Biochemist: How does the starting nanobody sit on its target, a DNA base-flipping protein?

The target sequence is: MDTHDSFPQRVWQIVAAIPEGYVTTYGDVARLAGSPRAARQVGGVLKRLPEGSSLPWHRVVNRHGIISLTGPDLQRQRQALLAEGVVVSGDGRIDMQRFRWVY

The starting binder is: DVQLVESGGGLVQPGGSLRLSCAASGFTINDYTMGWFRQAPGKEREFIGTIIRGSDKHWYAVSEKGRFTISRDNSKNTLYLQMNSLRPEDTAVYYCARLDIRPSTGLQTYWGQGTLVTVSS

Structure prediction before any mutation:
């Protein structure tokens, strides 16, 4: 039986597995999905999630450990991470040595 | 060897309910993140949701929100999918899967053989 997952579905599977209290990067998600150069495409997949999605997209940050969003969107992601015990600076910076997902 | 065997599929009327089972062997089910998928004829395999290893925390695709519930019985090494308010568009082969995520190999998905669910009046 031929089976295959699309890249968006592989992204969803990886992001759904990130434990509460941890973060990873767009690049890590892309690599785990089998497309190591596709970090921007991971961002696109997460941006296109339907309204009301419970996928923990908030646990994905850029390669510098910083929330990529700005303004109110930054604060929404930051508040979601703070609620899970992840320390996030006012400008969206996270200590990746402490909070990076080790899978 | 890792084996996943789905059961509980069949013919059900619209609005009905069905519980699918996934019996696992060769590993302890609670040690792994487990998922449910489905594949309708002529369509890509669709991810339904997961239950996280070592916990009861889980995620569902938005389209199934409120109708489907994933659960696990560790004493029986079995994963369940409770499906309520079934619709004809839920007709598909349903698969359970083990999601292995490792630094060296990335995401590796181990599939069951599937169980057919037909929702038809």

Structural biologist: The structures and the direction of every binding change come from computation, with no measurement to confirm them. Numbering runs sequentially along each chain, without an antibody scheme.

The binder uses both its framework and its CDR loops. Framework Phe37 and Phe47 rest on the target helix bearing Gln13. In CDR2, Ile52 meets target Ala17, and Trp59 lies against target Ala16, Ser54 and Leu55. CDR3 spans target Arg10, Ile14, Leu32 and Tyr103. Each step mutates the parent, meaning the best binder so far, and is compared with it.

Biochemist: What does Ile101 to Leu do in CDR3?

Structural biologist: Predicted binding is reduced. Ile101 nestles against target Ile14, Leu32, Trp101 and Tyr103, whereas the leucine variant cannot be placed reliably. The two side chains are equally large, so this hydrophobic patch probably distinguishes where they branch. Isoleucine stays.

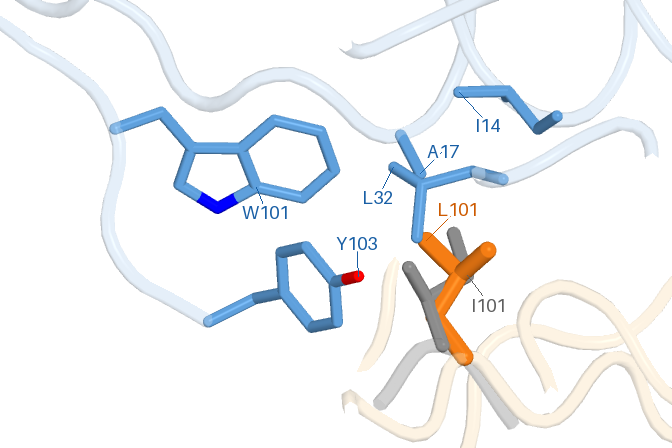
Ile101 to Leu, with the old side chain gray, the new one orange, and target residues including Ile14, Leu32 and Trp101 blue. Each close-up shows one of several predicted models, with close polar atoms joined by dashes; a bond that most other predictions lack is treated as absent in the text.

Biochemist: How about Ile52 to Trp, Leu107 to Val and Thr109 to Ser?

Structural biologist: The modelled interface deteriorates, and no dependable pose emerges. In the parent's CDR3, Leu107 lies against target Arg10, Gln13 and Ile14, while Thr109 grazes target Asp5 and Gln13. Valine may fall short, or tryptophan may crowd target Ala17, but the effects cannot be separated.

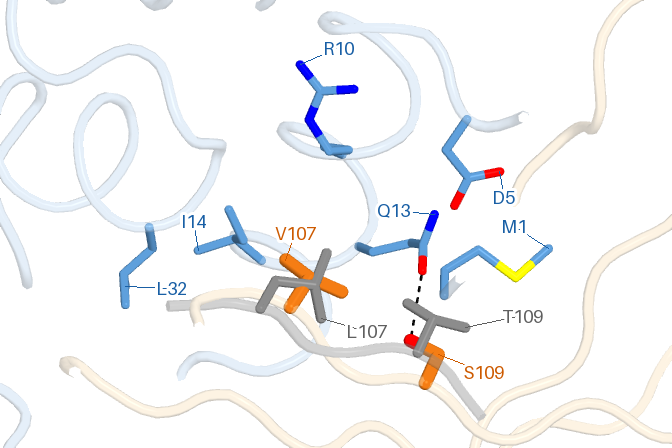
Leu107 to Val and Thr109 to Ser, near target Arg10, Gln13, Ile14 and Leu32.

Biochemist: And Ile52 to Arg with Thr109 to Ile?

Structural biologist: Predicted binding is essentially unchanged, so the parent stays. Arg52 keeps the contact with target Ala17 and reaches target Pro19, but also approaches the positive charge of target Arg59. Repulsion may cancel the extra packing. Ile109 remains peripheral, and binder Trp59 picks up target Trp12.

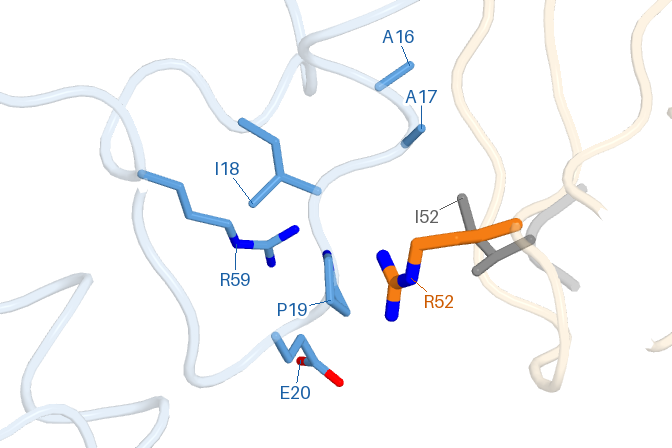
Ile52 to Arg, beside target Ala17, Pro19 and Arg59.

Biochemist: What comes of Ile52 to Met, Leu99 to Ile and Gly106 to Ala?

Structural biologist: Together they reduce predicted binding. The parent's Ile52 rests on target Ala17, while Leu99 and Gly106 in CDR3 only brush target Gln13 and Leu32, respectively. Even modest changes in shape might disturb these loops, but without a trustworthy pose the cause stays open.

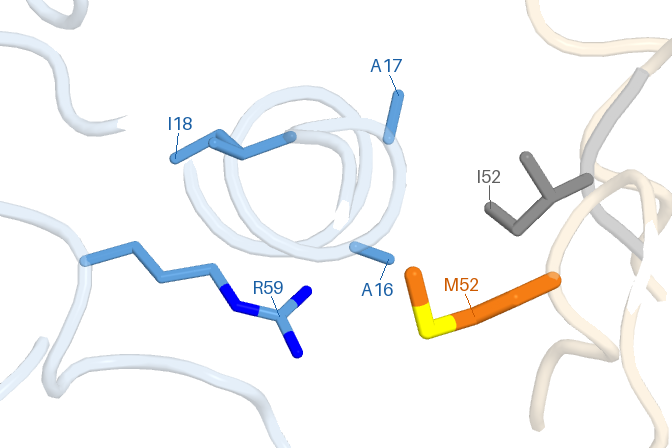
Ile52 to Met, with target Ala16, Ala17 and Ile18.

Biochemist: What about His58 to Gly in CDR2 and Arg102 to Leu in CDR3?

Structural biologist: Predicted binding is improved, and both mutations enter the parent. The contacts do not explain it: binder position 58 has no persistent partner before or after, and position 102 still just skims target Leu32 and Tyr103. Leucine may suit those nonpolar neighbours better, or glycine may relax CDR2.

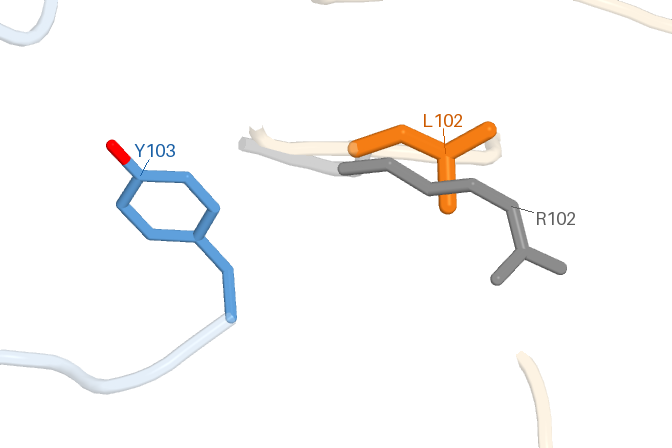
Arg102 to Leu, next to target Tyr103.

Biochemist: How do Ile52 to Val, Leu102 to Val and Gly106 to Pro fare?

Structural biologist: The modelled interface deteriorates. Pro106 gains a contact with target Gly34, but Val52 misses target Pro19, which Ile52 reaches in this parent. Binder Leu107 also leaves target Arg10, and Thr109 loses a hydrogen bond to target Gln13. Proline's rigid ring may distort CDR3, though either valine could contribute.

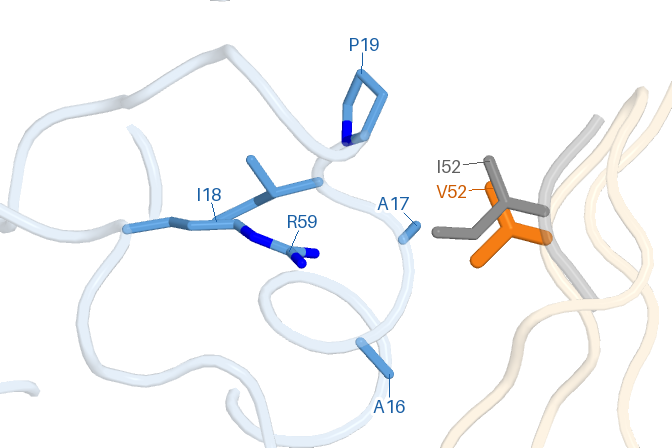
Ile52 to Val, alongside target Ala17 and Pro19.

Biochemist: Suppose Ile52 to Val comes with Leu107 to Val?

Structural biologist: Predicted binding is sharply reduced. Val107 retains target Ile14 and the backbone hydrogen bond with target Leu32, but no longer reaches target Arg10 or Gln13. Val52 again misses target Pro19. The salt bridge from binder Lys57 to target Glu20 disappears, as does binder Thr109's hydrogen bond. The shorter side chains seem to loosen the fit along the helix.

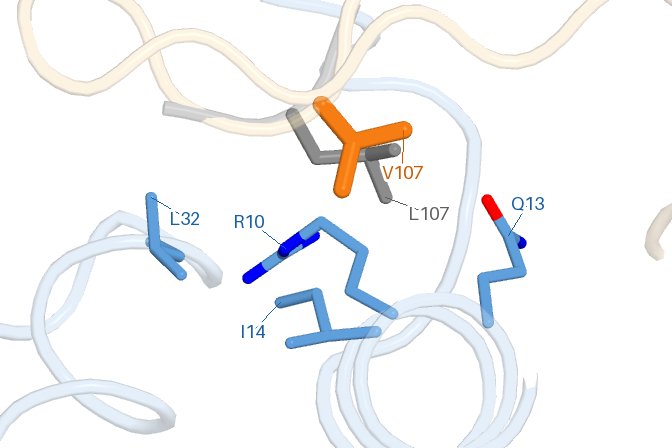
Leu107 to Val, among target Arg10, Gln13, Ile14 and Leu32.

Biochemist: What does Thr33 to His do in CDR1?

Structural biologist: It improves the modelled interface, and His33 is carried forward. Both residues lie against target Ala17, and the flat ring may cover that small methyl group better. Elsewhere, binder Trp59 gains target Trp12, while binder Phe47, Tyr60 and Thr109 give up contacts, so the reason for the gain is uncertain.

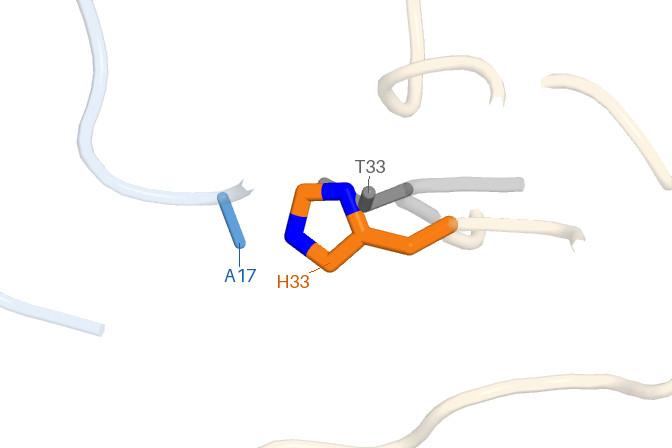
Thr33 to His, beside target Ala17.

Biochemist: And Gly106 to Glu with Leu107 to Ser?

Structural biologist: Predicted binding is greatly reduced, and the variant has no convincing placement. Serine is small and polar, so it probably cannot replace leucine against target Arg10, Gln13 and Ile14. Glutamate may add a penalty by bringing charge near target Leu32.

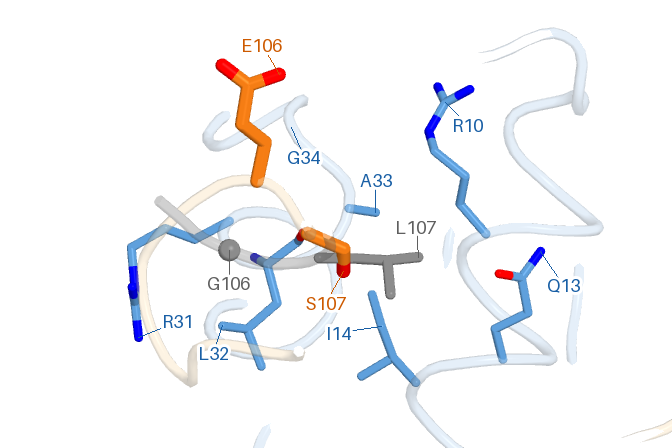
Leu107 to Ser and Gly106 to Glu, overlaid on the parent's pose near target Arg10, Ile14 and Leu32.

Biochemist: What happens with Leu107 to Gln and Tyr110 to Phe?

Structural biologist: The modelled interface deteriorates markedly. Gln107 hydrogen-bonds to target Gln13 and keeps the backbone link to target Leu32, but abandons target Arg10 and Ile14. Phe110 loses tyrosine's contact with target Met1, and binder Trp59 loses a hydrogen bond to target Ser54. The new polar contact apparently cannot repay these losses.

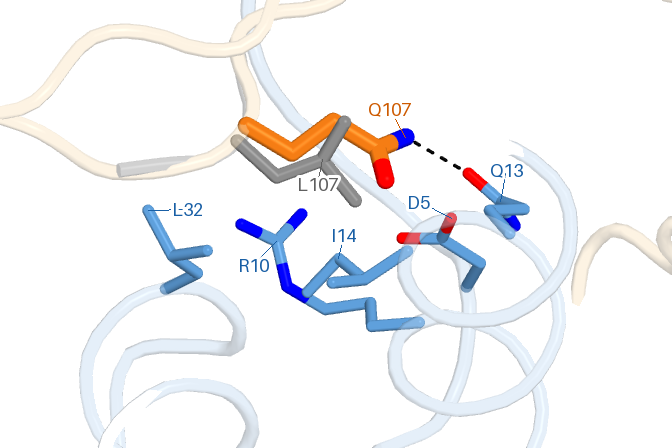
Leu107 to Gln, with target Arg10, Gln13, Ile14 and Leu32.

Biochemist: How about His33 to Arg and Pro103 to Arg?

Structural biologist: Predicted binding is strongly reduced. Arg33 still meets target Ala17. In CDR3, Arg103 keeps the backbone hydrogen bond to target Arg31 but loses proline's packing against target Tyr103. That loss could matter, as could placing a long, charged side chain over alanine.

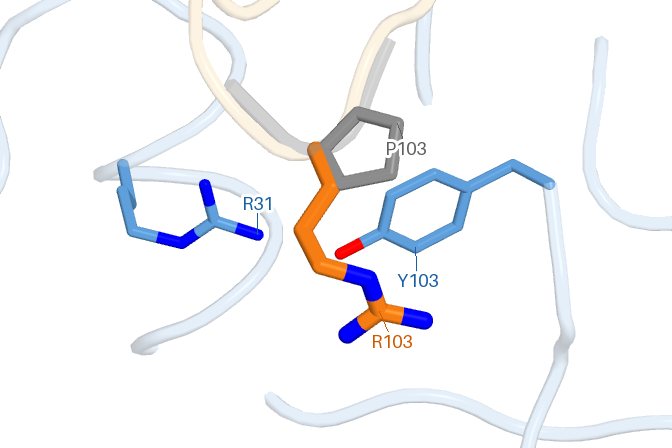
Pro103 to Arg, near target Arg31 and Tyr103.

Biochemist: What follows from Ile52 to Gly, Ile101 to Asn and Gly106 to Ala?

Structural biologist: A large reduction in predicted binding, with no reliable pose. Glycine removes the side chain that covers target Ala17, and asparagine puts a polar amide where isoleucine meets target Leu32, Trp101 and Tyr103. Lost hydrophobic packing is a plausible cause, though Ala106 may share the blame.

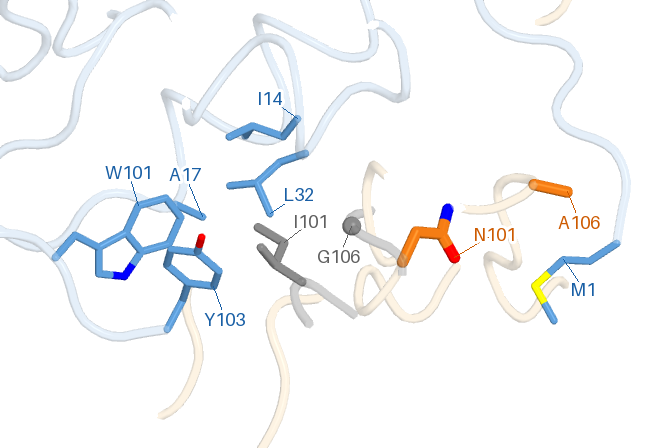
Ile101 to Asn and Gly106 to Ala, overlaid on the parent's pose by target Leu32, Trp101 and Tyr103.

Biochemist: And Thr109 to Met alone?

Structural biologist: The modelled interface deteriorates severely. Threonine grazes target Met1 and Gln13, methionine grazes only the latter, and binder Leu99 settles against that glutamine. These small shifts do not account for so large an effect. Perhaps a long side chain fits poorly here.

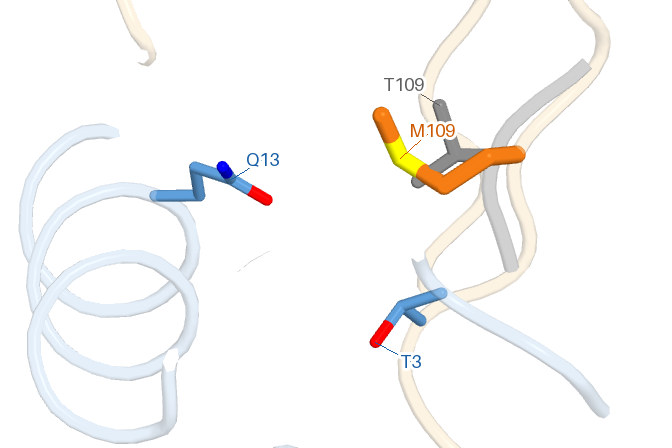
Thr109 to Met, with target Thr3 and Gln13.

Biochemist: What about its neighbour, Gln108 to Leu?

Structural biologist: Predicted binding is reduced. Neither side chain engages the target consistently. Binder Trp59 loses its hydrogen bond to target Ser54, which suggests an indirect effect, but there is no clear local explanation.

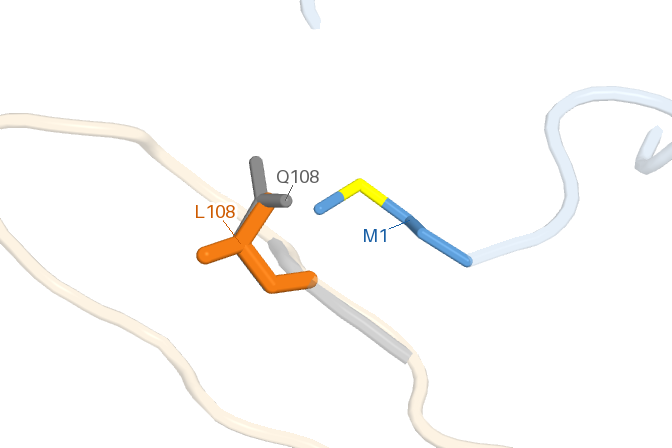
Gln108 to Leu, shown with target Met1.

Biochemist: How do His33 to Thr, Ile52 to Arg and Leu102 to Asn compare with the parent?

Structural biologist: Predicted binding is much reduced. Thr33 only brushes target Ala17, and Asn102 loses a light touch on target Tyr103, although Arg52 adds target Pro19. Hydrogen bonds from binder Arg45 to target Gln9 and binder Trp59 to target Ser54 also vanish. Undoing the favorable histidine probably contributes.

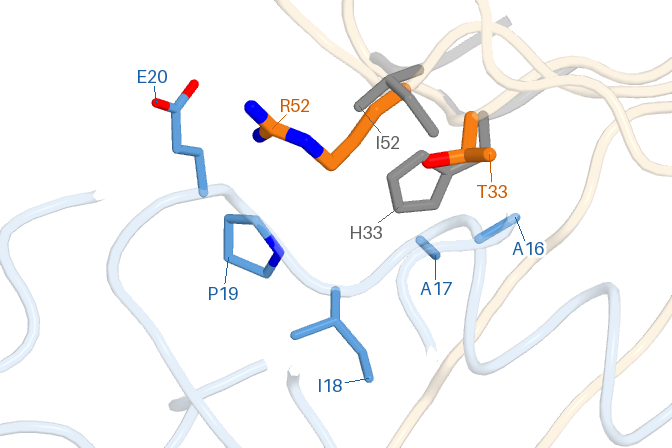
Ile52 to Arg and His33 to Thr, around target Ala17, Pro19 and Glu20.

Biochemist: What does Pro103 to Ile do?

Structural biologist: The modelled interface deteriorates. Isoleucine preserves the packing against target Tyr103 but loses the backbone hydrogen bond to target Arg31, and binder Trp59's bond to target Ser54 goes too. A hydrophobic side chain alone seems insufficient here, and backbone position may matter more.

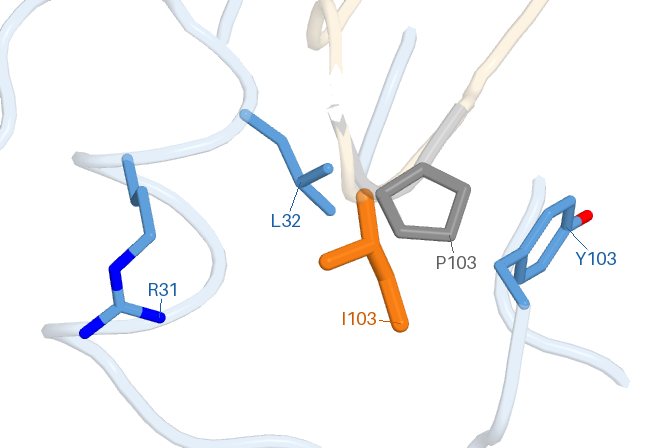
Pro103 to Ile, beside target Arg31, Leu32 and Tyr103.

Biochemist: And His33 to Asn with Pro103 to Arg?

Structural biologist: Predicted binding is about the same, and neither mutation is kept. Asn33 makes only glancing contact with target Ala17, while Arg103 again holds target Arg31 through its backbone and lets go of target Tyr103. The double-arginine variant differs only at binder position 33, which points to Arg33 as the likely liability in that pair.

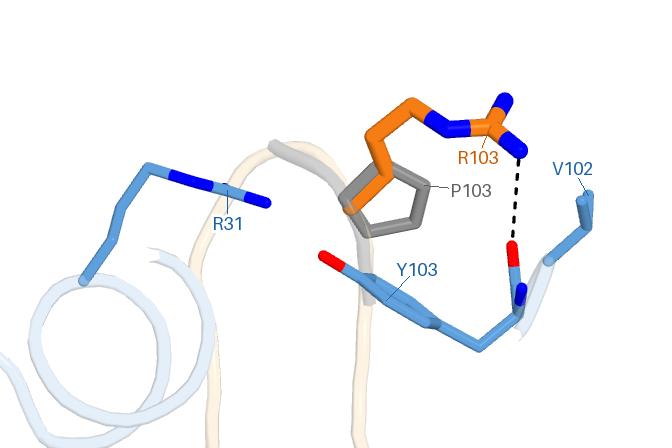
Pro103 to Arg, with target Arg31, Val102 and Tyr103.

Biochemist: What comes of Trp59 to Ile, Gln108 to Phe and Thr109 to Asn?

Structural biologist: The modelled interface improves, making this the parent. Ile59 keeps target Ala16 and Leu55 while releasing target Trp12 and Ser54. Asn109 hydrogen-bonds to target Gln13, and Phe108 finds no lasting partner.

The framework contacts shift too. Binder Glu44 bonds to target Ser6, Phe47 reaches target Ala16, and Tyr60's backbone bonds to target Ser53, although Arg45 loses its bond to target Gln9. A smaller residue at 59 may let the framework settle closer, but no mutation can be credited alone.

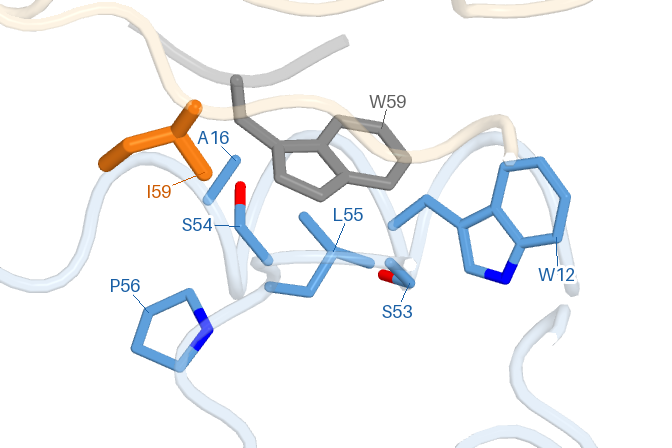
Trp59 to Ile, among target Trp12, Ala16, Ser54 and Leu55.

Biochemist: How about Leu99 to Asp, Leu102 to Thr and Gly106 to Leu?

Structural biologist: Predicted binding is heavily reduced, and the pose becomes uncertain, so the parent stands. The original residues only skirt target Gln13, Leu32 and Tyr103. They may instead help shape CDR3, which added charge, polarity or bulk could upset.

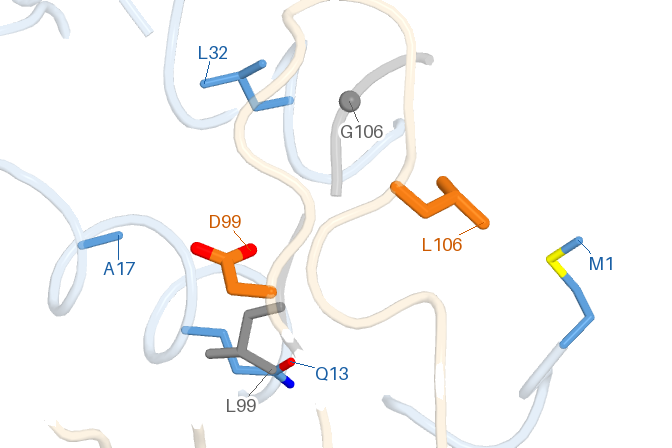
Leu99 to Asp and Gly106 to Leu, overlaid on the parent's pose near target Gln13, Ala17 and Leu32.

Biochemist: Which design is best overall?

Structural biologist: The one combining Thr33 to His, His58 to Gly, Trp59 to Ile, Arg102 to Leu, Gln108 to Phe and Thr109 to Asn. Its predicted binding is greatly improved over the start, and its interface is modelled with confidence.

Its sequence is: DVQLVESGGGLVQPGGSLRLSCAASGFTINDYHMGWFRQAPGKEREFIGTIIRGSDKGIYAVSEKGRFTISRDNSKNTLYLQMNSLRPEDTAVYYCARLDILPSTGLFNYWGQGTLVTVSS

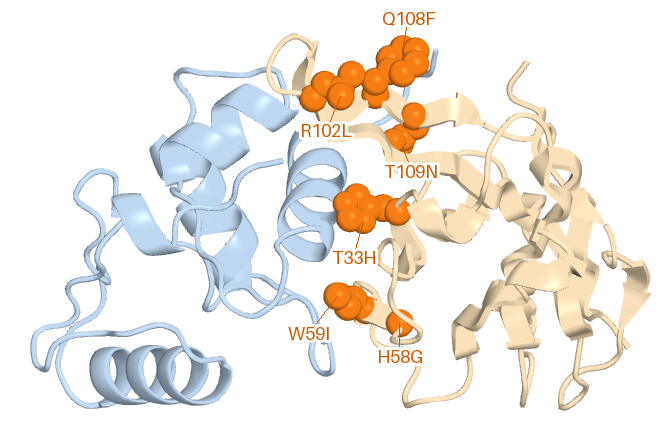
The whole final complex, with the target pale blue, the binder pale orange, and side chains that differ from the start as orange spheres.

Biochemist: So what does this target want from a binder?

Structural biologist: The predictions favor closely fitted hydrophobic side chains in CDR3: Ile101 against target Leu32, Trp101 and Tyr103, and Leu107 along target Arg10, Gln13 and Ile14. Backbone hydrogen bonds from binder Pro103 to target Arg31 and binder Leu107 to target Leu32 accompany that packing.

They also favor covering target Ala17 with binder His33 and Ile52, while framework Phe37 and Phe47 lie on the same helix and Tyr60's backbone bonds to target Ser53 and Ser54. Binder Ile59, Phe108 and Asn109 are favored as a set, offering compact packing on target Ala16 and Leu55 and a short polar partner for target Gln13. Binder Gly58 and Leu102 are likewise supported as a pair.

On the binder, the predictions argue against altered branching at 101, arginine at 33, isoleucine at 103, leucine at 108 and methionine at 109. Shorter or polar residues at 107 and replacements for Gly106 also fare poorly, though always alongside other mutations. Even positions with little direct contact deserve care, since changing them can carry a large predicted cost.